# Nanobody variants against a bacterial response regulator receiver protein

Target, a bacterial response regulator receiver protein: MARIMIIDDSLVARMSLKACIPKDAGHELTEGNDGSVAIELYQSFKPDVTFMDLTMPGVDGIVALEAIRRLDPSARVIILTADIQRRTIERVTELGACAVVKKPPAKEAVLAELDKVLADGTKP

Starting nanobody, numbered sequentially rather than by an antibody scheme: QVQLQESGGGLVQPGGSLRLSCAASGFTFDAFLMSWVRQAPGEGREWVSSILIRSGHPYYDDSVKGRFTIARDNVKNTLYLLMDSLKSDDTAVYYCTTLIIDIRRRRAYHVWGQGTQVTVSS

Here is the predicted structure of the unmutated complex.
Amino acid sequence: MARIMIIDDSLVARMSLKACIPKDAGHELTEGNDGSVAIELYQSFKPDVTFMDLTMPGVDGIVALEAIRRLDPSARVIILTADIQRRTIERVTELGACAVVKKPPAKEAVLAELDKVLADGTKP
Amino acid sequence: QVQLQESGGGLVQPGGSLRLSCAASGFTFDAFLMSWVRQAPGEGREWVSSILIRSGHPYYDDSVKGRFTIARDNVKNTLYLLMDSLKSDDTAVYYCTTLIIDIRRRRAYHVWGQGTQVTVSS
């Protein structure tokens, strides 16, 4: 059982990601639609794992990633992106993303990353 | 360049009250939230409370909820932490910090104050 935060400005993208997550595992989910909301929710929801889109207006996913990692150096953030350019992957890895998953995410890729988080235990 | 200076710490008896102040200088539109963080001797830093700059919405750690109040004075550019019903476990150096979101440079970072000591003992 994990506390899972899902951040994407697209409702369809959030619904697709939720469909990949086992419904009977007792996970608690929260959603947000931009990077500012992600930072606010991180403080209140205290997720074990965050799935976060990079491209969002205003505070984008790169800025939100850095902010969350500043707030919690142990934060587990999995980046979702349609753009897997080398520079983008290097930047988010340097900032502390624990994984990058290509959009649209395959269910097995989502589950693999979720399983890694569960094996590493709960974050504060 | 934001600079933060805490004040208002001191020695107080259990059950007592203190008001911490954090004067902010170096105006910036990039501040996203301000927080109080504390560190007891030999311990890691522990988040206490935050306030969102835009909305003024406060957040509290469960250990201080109902006893501490975070507030901001926009005119004086000062953050406060009103601490009531103090316990020996509240003894720590209290730091003011602000999270800066620089959208133009695509960066997020903290600015920290020097800290103010709060000691709760009989």
């Amino acid at each position: 059982m994990a506390r899972i935060m899902i951040i994407d400005d697209s409702l369809v993208a959030r619904m697709s990601l939720k469909a990949c997550i086992p419904k009977d595992a007792g996970h608690e989910l929260t959603e947000g639609n931009d990077g500012s909301v992600a930072i606010e929710l991180y403080q209140s929801f205290k997720p074990d794992v965050t799935f976060m889109d990079l491209t969002m207006p205003g505070v984008d996913g790169i800025v939100a990633l850095e902010a969350i990692r500043r707030l919690d150096p142990s934060a587990r953030v999995i980046i979702l992106t349609a753009d897997i350019q080398r520079r983008t992957i290097e930047r988010v890895t340097e900032l502390g993303a624990c994984a990058v998953v290509k959009k649209p995410p395959a269910k097995e890729a989502v589950l693999a990353e979720l399983d890694k988080v569960l094996a590493d235990g709960t974050k504060p | 360049q934001v600079q933060l200076q805490e004040s208002g710490g001191g020695l107080v008896q259990p059950g007592g009250s203190l008001r911490l102040s954090c004067a902010a200088s170096g105006f910036t539109f990039d501040a996203f939230l301000m927080s109080w963080v504390r560190q007891a001797p030999g311990e890691g830093r522990e988040w206490v409370s935050s306030i969102l700059i835009r909305s003024g919405h406060p957040y509290y750690d469960d250990s201080v909820k109902g006893r501490f109040t975070i507030a901001r004075d926009n005119v004086k550019n000062t953050l406060y932490l009103l601490m009531d019903s103090l316990k020996s476990d509240d003894t720590a150096v209290y730091y003011c910090t602000t999270l800066i979101i620089d959208i133009r440079r695509r960066r997020a970072y903290h600015v920290w104050g020097q800290g103010t000591q709060v000691t709760v003992s009989s």

All structures and changes in binding described here were computed, not measured.

## Step 1: I103R+A108L

Both mutations fell in the binder's CDR3. I103 had rested on target V59, while A108 had lain against target E66 and A67 and made backbone hydrogen bonds to E66 and R70. The variant ranked far lower than the start and could not be placed reliably on the target. Leucine may have crowded the close backbone approach, or arginine may have been a poor partner for valine.

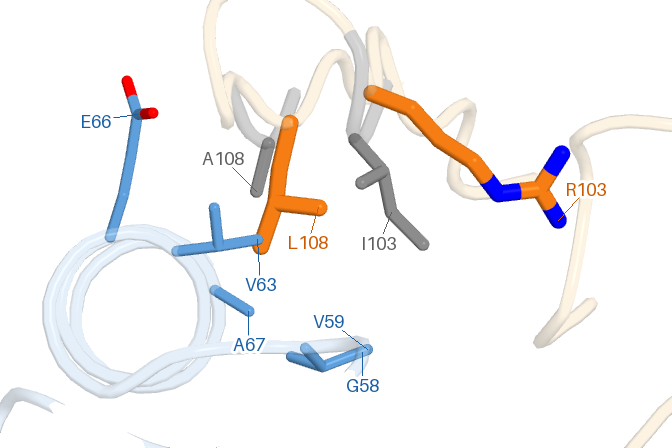
I103R+A108L overlaid on the earlier pose near target V59, E66 and A67, with old side chains gray, new ones orange and target residues blue. Here and below, any dashes link polar atoms that lie close in one sampled model; the discussion ignores those that don't recur across predictions.

## Step 2: R107D+A108F

Binder R107 had formed a salt bridge with target E66, close to the like charges of target R70 and R91. Its neighbor A108 had held E66 and R70 through its backbone. The modelled interaction became much weaker, and no dependable pose emerged. Aspartate might have suited the two arginines, but it would probably repel E66, and phenylalanine may not have fitted in place of alanine.

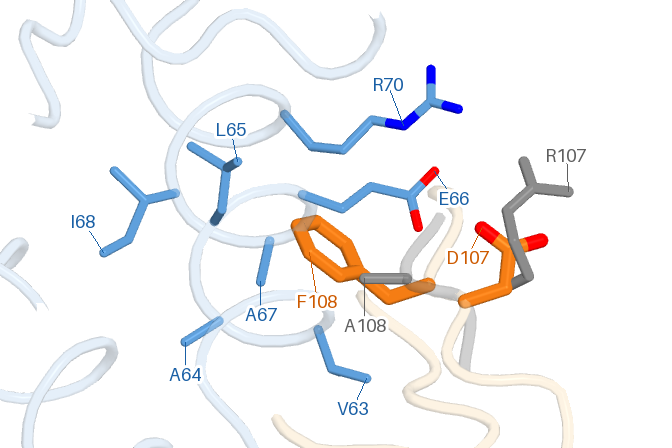
R107D+A108F superimposed on the earlier pose beside target E66, A67 and R70.

## Step 3: R106F+R107Y

Aromatic rings replaced two CDR3 arginines. R106 had paired with target D60 and touched V63, and R107 had paired with target E66. This was a far poorer predicted binder, with no clear placement. Giving up both salt bridges to the target's acidic residues was a plausible cause.

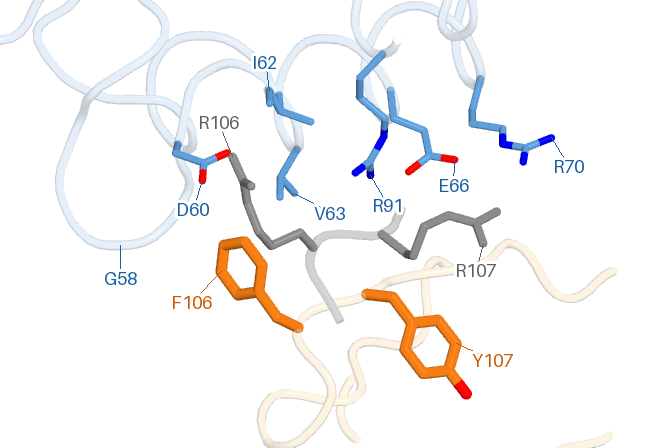
R106F+R107Y set on the earlier pose near target D60, V63 and E66.

## Step 4: Y59H+L99E

In CDR2, Y59 had leaned on target S44, and in CDR3, L99 had met target L71. The predicted effect was strongly negative, leaving the geometry of the complex uncertain. Burying a charged glutamate against leucine was probably costly, though the histidine may also have contributed.

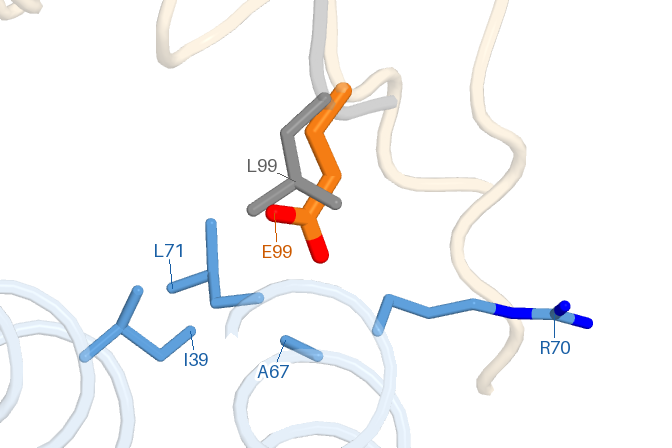
L99E overlaid on the earlier pose among target I39, A67, R70 and L71.

## Step 5: I103L+R107P

This step altered binder I103, which had touched target V59, and binder R107, the partner of target E66. The pair was predicted to weaken binding greatly and gave no trustworthy pose. Proline seemed the likelier cause, since it cannot form the salt bridge and could distort the loop beside the hydrogen-bonded backbone of binder A108.

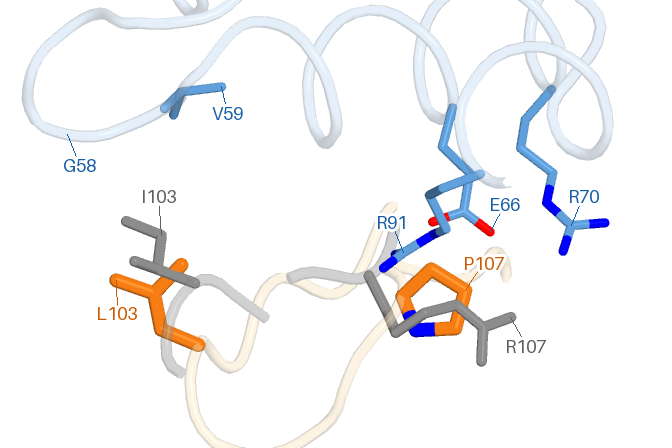
I103L+R107P placed on the earlier pose near target V59, E66 and R70.

## Step 6: I101Q+I103F

The CDR3 isoleucines I101 and I103 had covered target V63 and V59, respectively. With both replaced, the design ranked far lower, and its contacts could not be assigned. The two valines may have been poorly served by a polar amide, a bulky ring or both.

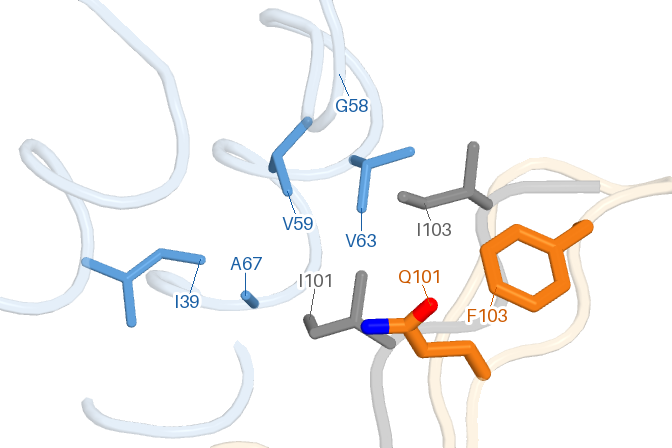
I101Q+I103F superimposed on the earlier pose around target I39, V59 and V63.

## Step 7: S50N+A108Y

S50 in CDR2 had hydrogen-bonded to target Q43, and A108 in CDR3 had sat against target E66 and A67. Predicted binding weakened sharply, with no settled arrangement of the two proteins. Another large residue at binder position 108 had fared badly, which suggested limited room there, although each had come with a second mutation.

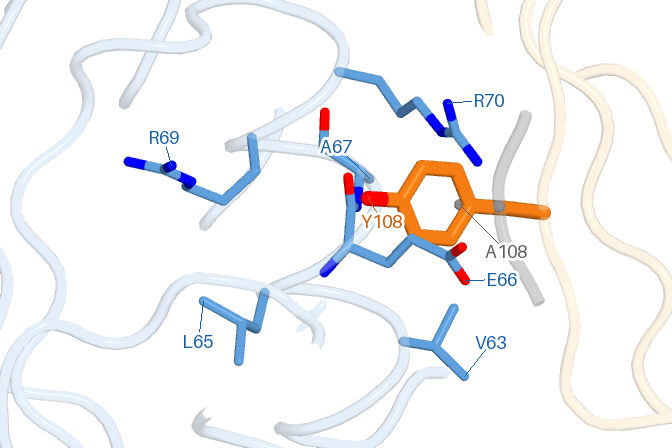
A108Y overlaid on the earlier pose beside target E66, A67 and R70.

## Step 8: L52I+H57S

Both mutations lay in CDR2, where L52 had touched target E40 and H57 had made no lasting contact. The modelled interaction became much stronger, and this variant replaced the start as the best design so far.

Binder I52 stayed against target E40, which S57 only grazed. Elsewhere, binder Y59 gained packing and a hydrogen bond with E40, and framework W47 reached target K46. The altered branching at 52 and the smaller side chain at 57 may have let CDR2 settle more closely on the target helix, but their effects could not be separated.

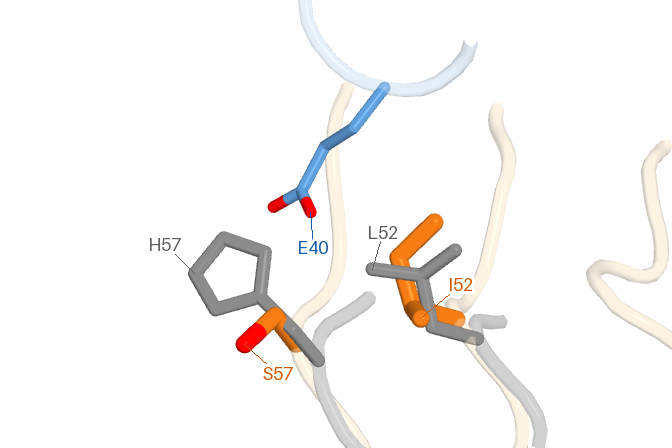
L52I+H57S next to target E40.

## Step 9: F32T+I101M

F32 in CDR1 had lain across target S36 and I39, and I101 in CDR3 had contacted target V63. The variant ranked far below the best design so far and lacked a reliable pose. Threonine probably could not cover the surface that the ring had, and flexible methionine may have packed less firmly than a branched residue.

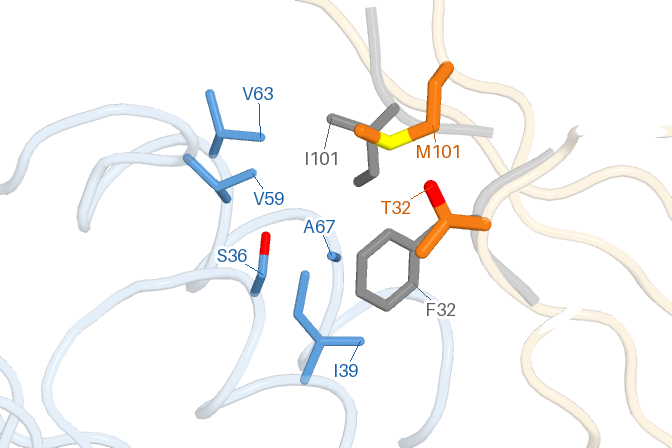
F32T+I101M set on the earlier pose near target S36, I39 and V63.

## Step 10: I52G+H110F

Binder I52 had rested on target E40. H110, in CDR3, had touched target R70 and L71 and hydrogen-bonded to the R70 backbone. Together the mutations had a large negative predicted effect.

G52 hardly reached E40, and F110 kept the packing without the hydrogen bond. Binder F32 and S55 picked up contacts with E40, but binder L33, W47 and L99 lost theirs with target L71, K46 and A67, respectively. Glycine may have loosened CDR2, with the missing hydrogen bond a possible further cost.

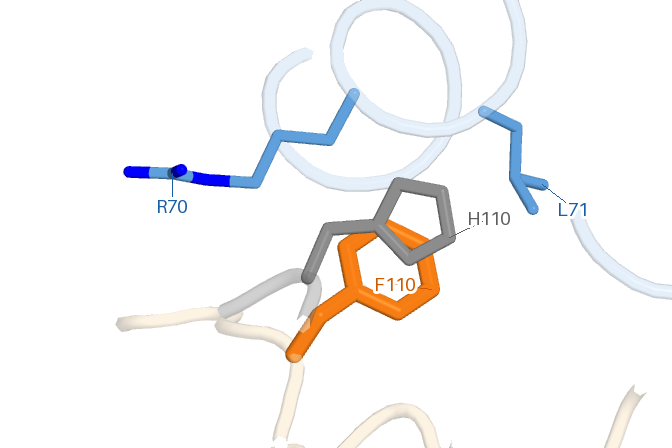
H110F beside target R70 and L71.

## Step 11: Y59I+I101L

Binder Y59 had hydrogen-bonded to target E40 and pressed against E40 and S44, while binder I101 had touched target V63. The result was a better predicted binder, and both mutations were carried forward.

I59 kept only the S44 contact, whereas L101 spread across target I39, V59 and V63. Binder F32 gained target E40, and binder R106 gained target I62 and a backbone hydrogen bond to R91, although binder L33 left target L71. Leucine's fuller fit to the nonpolar patch plausibly outweighed the loss of the tyrosine contacts.

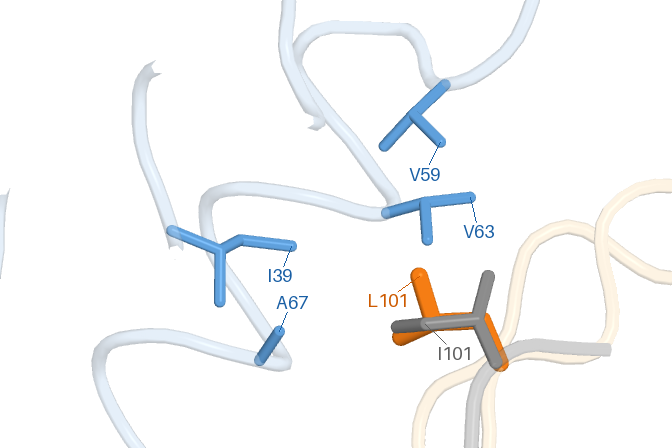
I101L among target I39, V59, V63 and A67.

## Step 12: S50G+I103T

Binder S50 had supplied a hydrogen bond to target Q43, and binder I103 a nonpolar contact with target V59. Shrinking both was predicted to weaken binding severely. The nanobody adopted a different pose, in which G50 had no stable partner and T103 lay against target R70. One or both of the original contacts probably helped set its orientation.

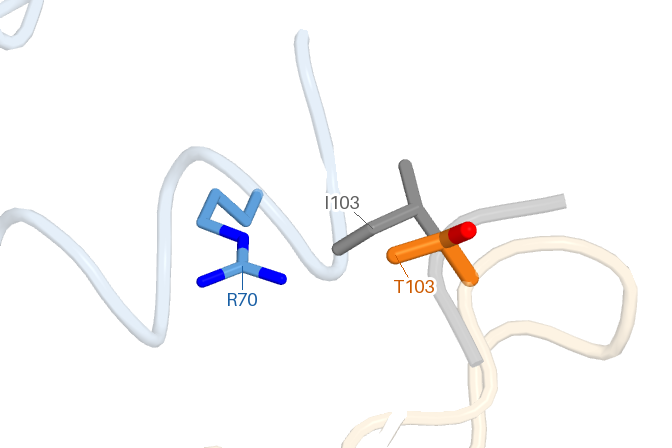
I103T near target R70, with the previous binder overlaid on the new pose.

## Step 13: L99W+R106K

In CDR3, L99 had fitted against target A67 and L71. R106 had made a salt bridge to target D60, touched I62 and formed a backbone hydrogen bond to R91. The design ranked much lower, and no convincing complex was obtained. Tryptophan may have been too large for its site, and lysine, despite keeping the charge, may have lacked arginine's reach.

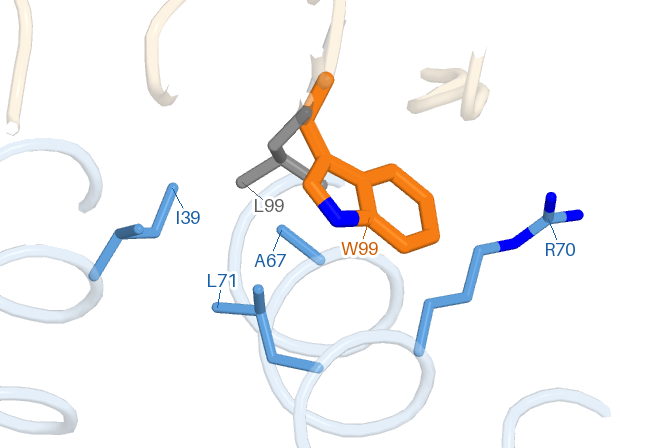
L99W with target I39, A67, R70 and L71.

## Step 14: F32M+S50N

Binder F32 had covered target S36, I39 and E40, and binder S50 had bonded to target Q43. The modelled interaction came out far weaker.

M32 retained the ring's partners, but N50 only brushed Q43. In the framework, W47 lost target Q43 and K46, and D61 lost its salt bridge to K46. New contacts from binder L33, R54 and I59, including a salt bridge from R54 to target E40, did not compensate. The longer asparagine may have disturbed this side of the interface, though methionine could have shared responsibility.

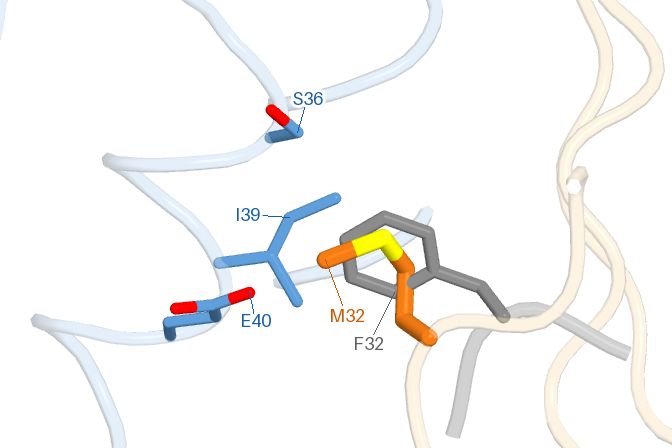
F32M against target S36, I39 and E40.

## Step 15: I59Y+H110L

Tyrosine returned to binder position 59, where isoleucine had touched only target S44. Leucine replaced binder H110, which had contacted target R70 and L71 and bonded to the R70 backbone. The combination was predicted to strengthen binding and became the best design so far.

Y59 hydrogen-bonded to target E40 and lay along E40, L41 and S44. L110 kept the packing but not the hydrogen bond. Binder W47 traded target K46 for S44, binder R106 gained target V63, and binder F32 lost E40. Tyrosine's broader contact may have driven the gain, and leucine may also have suited target L71.

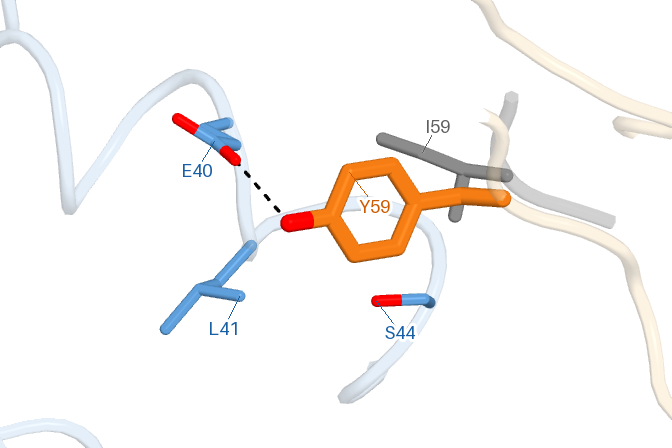
I59Y alongside target E40, L41 and S44.

## Step 16: A108N+L110D

Binder A108 had nestled against target E66 and A67, with backbone bonds to E66 and R70, and binder L110 had rested on target R70 and L71. These polar replacements gave a much poorer predicted binder whose position was unresolved. Asparagine may have been too big for the alanine site, and aspartate was probably unwelcome beside L71 despite the nearby arginine.

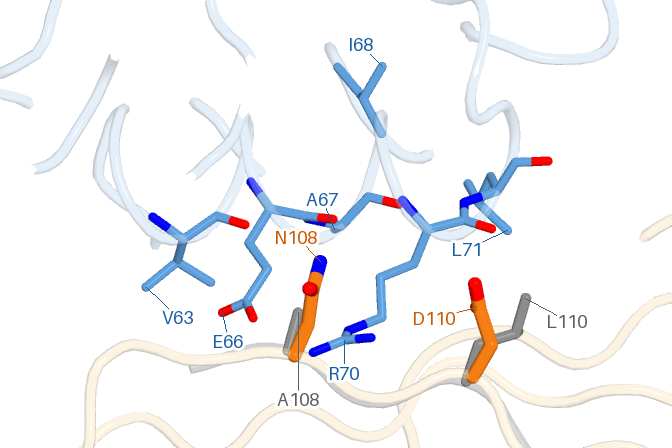
A108N+L110D superimposed on the earlier pose near target E66, A67, R70 and L71.

## Step 17: F29D+L110F

F29 in CDR1 had made no persistent target contact, while L110 in CDR3 had touched target R70 and L71. The variant ranked lower and was not kept.

D29 likewise had no steady partner, and F110 met the same residues as leucine. Binder W47 lost target Q43 and S44, binder Y59 lost target L41, and binder K65 approached the like charge of target K46. Contacts at the mutated sites did not explain the result, and a small shift of the nanobody was one possibility.

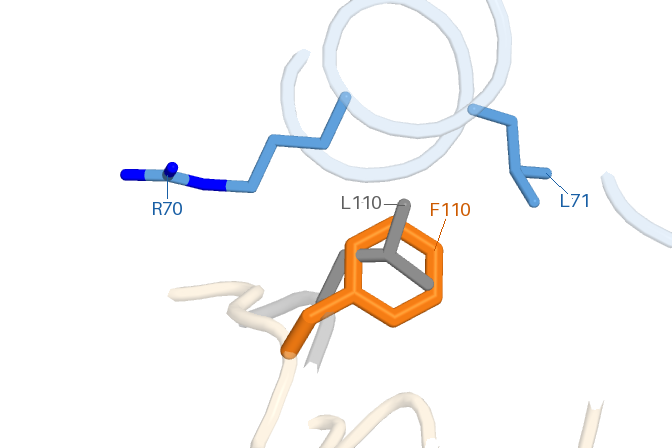
L110F next to target R70 and L71.

## The best design and what the predictions favored

The best design overall came from step 15. It carried L52I+H57S+I101L+H110L, ranked far higher than the start and had a confidently predicted interface.

Final sequence: QVQLQESGGGLVQPGGSLRLSCAASGFTFDAFLMSWVRQAPGEGREWVSSIIIRSGSPYYDDSVKGRFTIARDNVKNTLYLLMDSLKSDDTAVYYCTTLILDIRRRRAYLVWGQGTQVTVSS

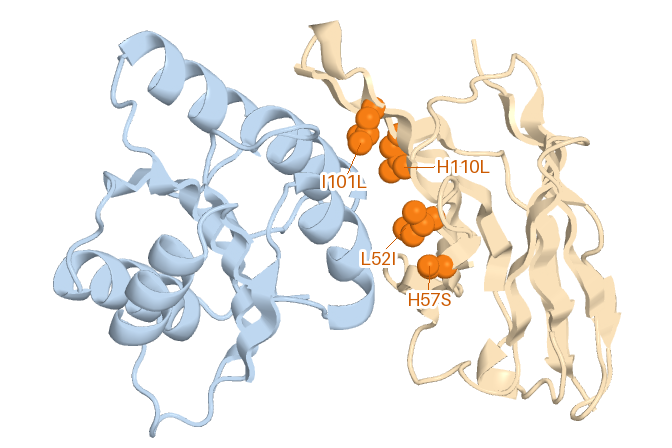
The whole final complex, with the target pale blue, the binder pale orange and side chains that differ from the start as orange spheres.

Because every step changed two residues, the preferences at single positions remained inferences. In the binder's CDR3, the predictions favored branched nonpolar side chains: L99 on target A67 and L71, L101 across I39, V59 and V63, I103 on V59, and L110 on R70 and L71. They also favored binder R106 and R107 opposite target D60 and E66, and a small A108 whose backbone could reach target E66 and R70.

Along target residues 36 to 46, the preferred binder had an aromatic F32 on S36 and I39, a small polar S50 bonded to Q43, and I52 and Y59 on E40, with serine at 57. Its framework also took part, through W47 on target Q43 and S44 and D61 paired with target K46.

The predictions argued against enlarging binder position 108, replacing S50 or either of those arginines, stripping the side chain from 52, or putting charged, polar or bulky aromatic residues at the aliphatic contacts of CDR3.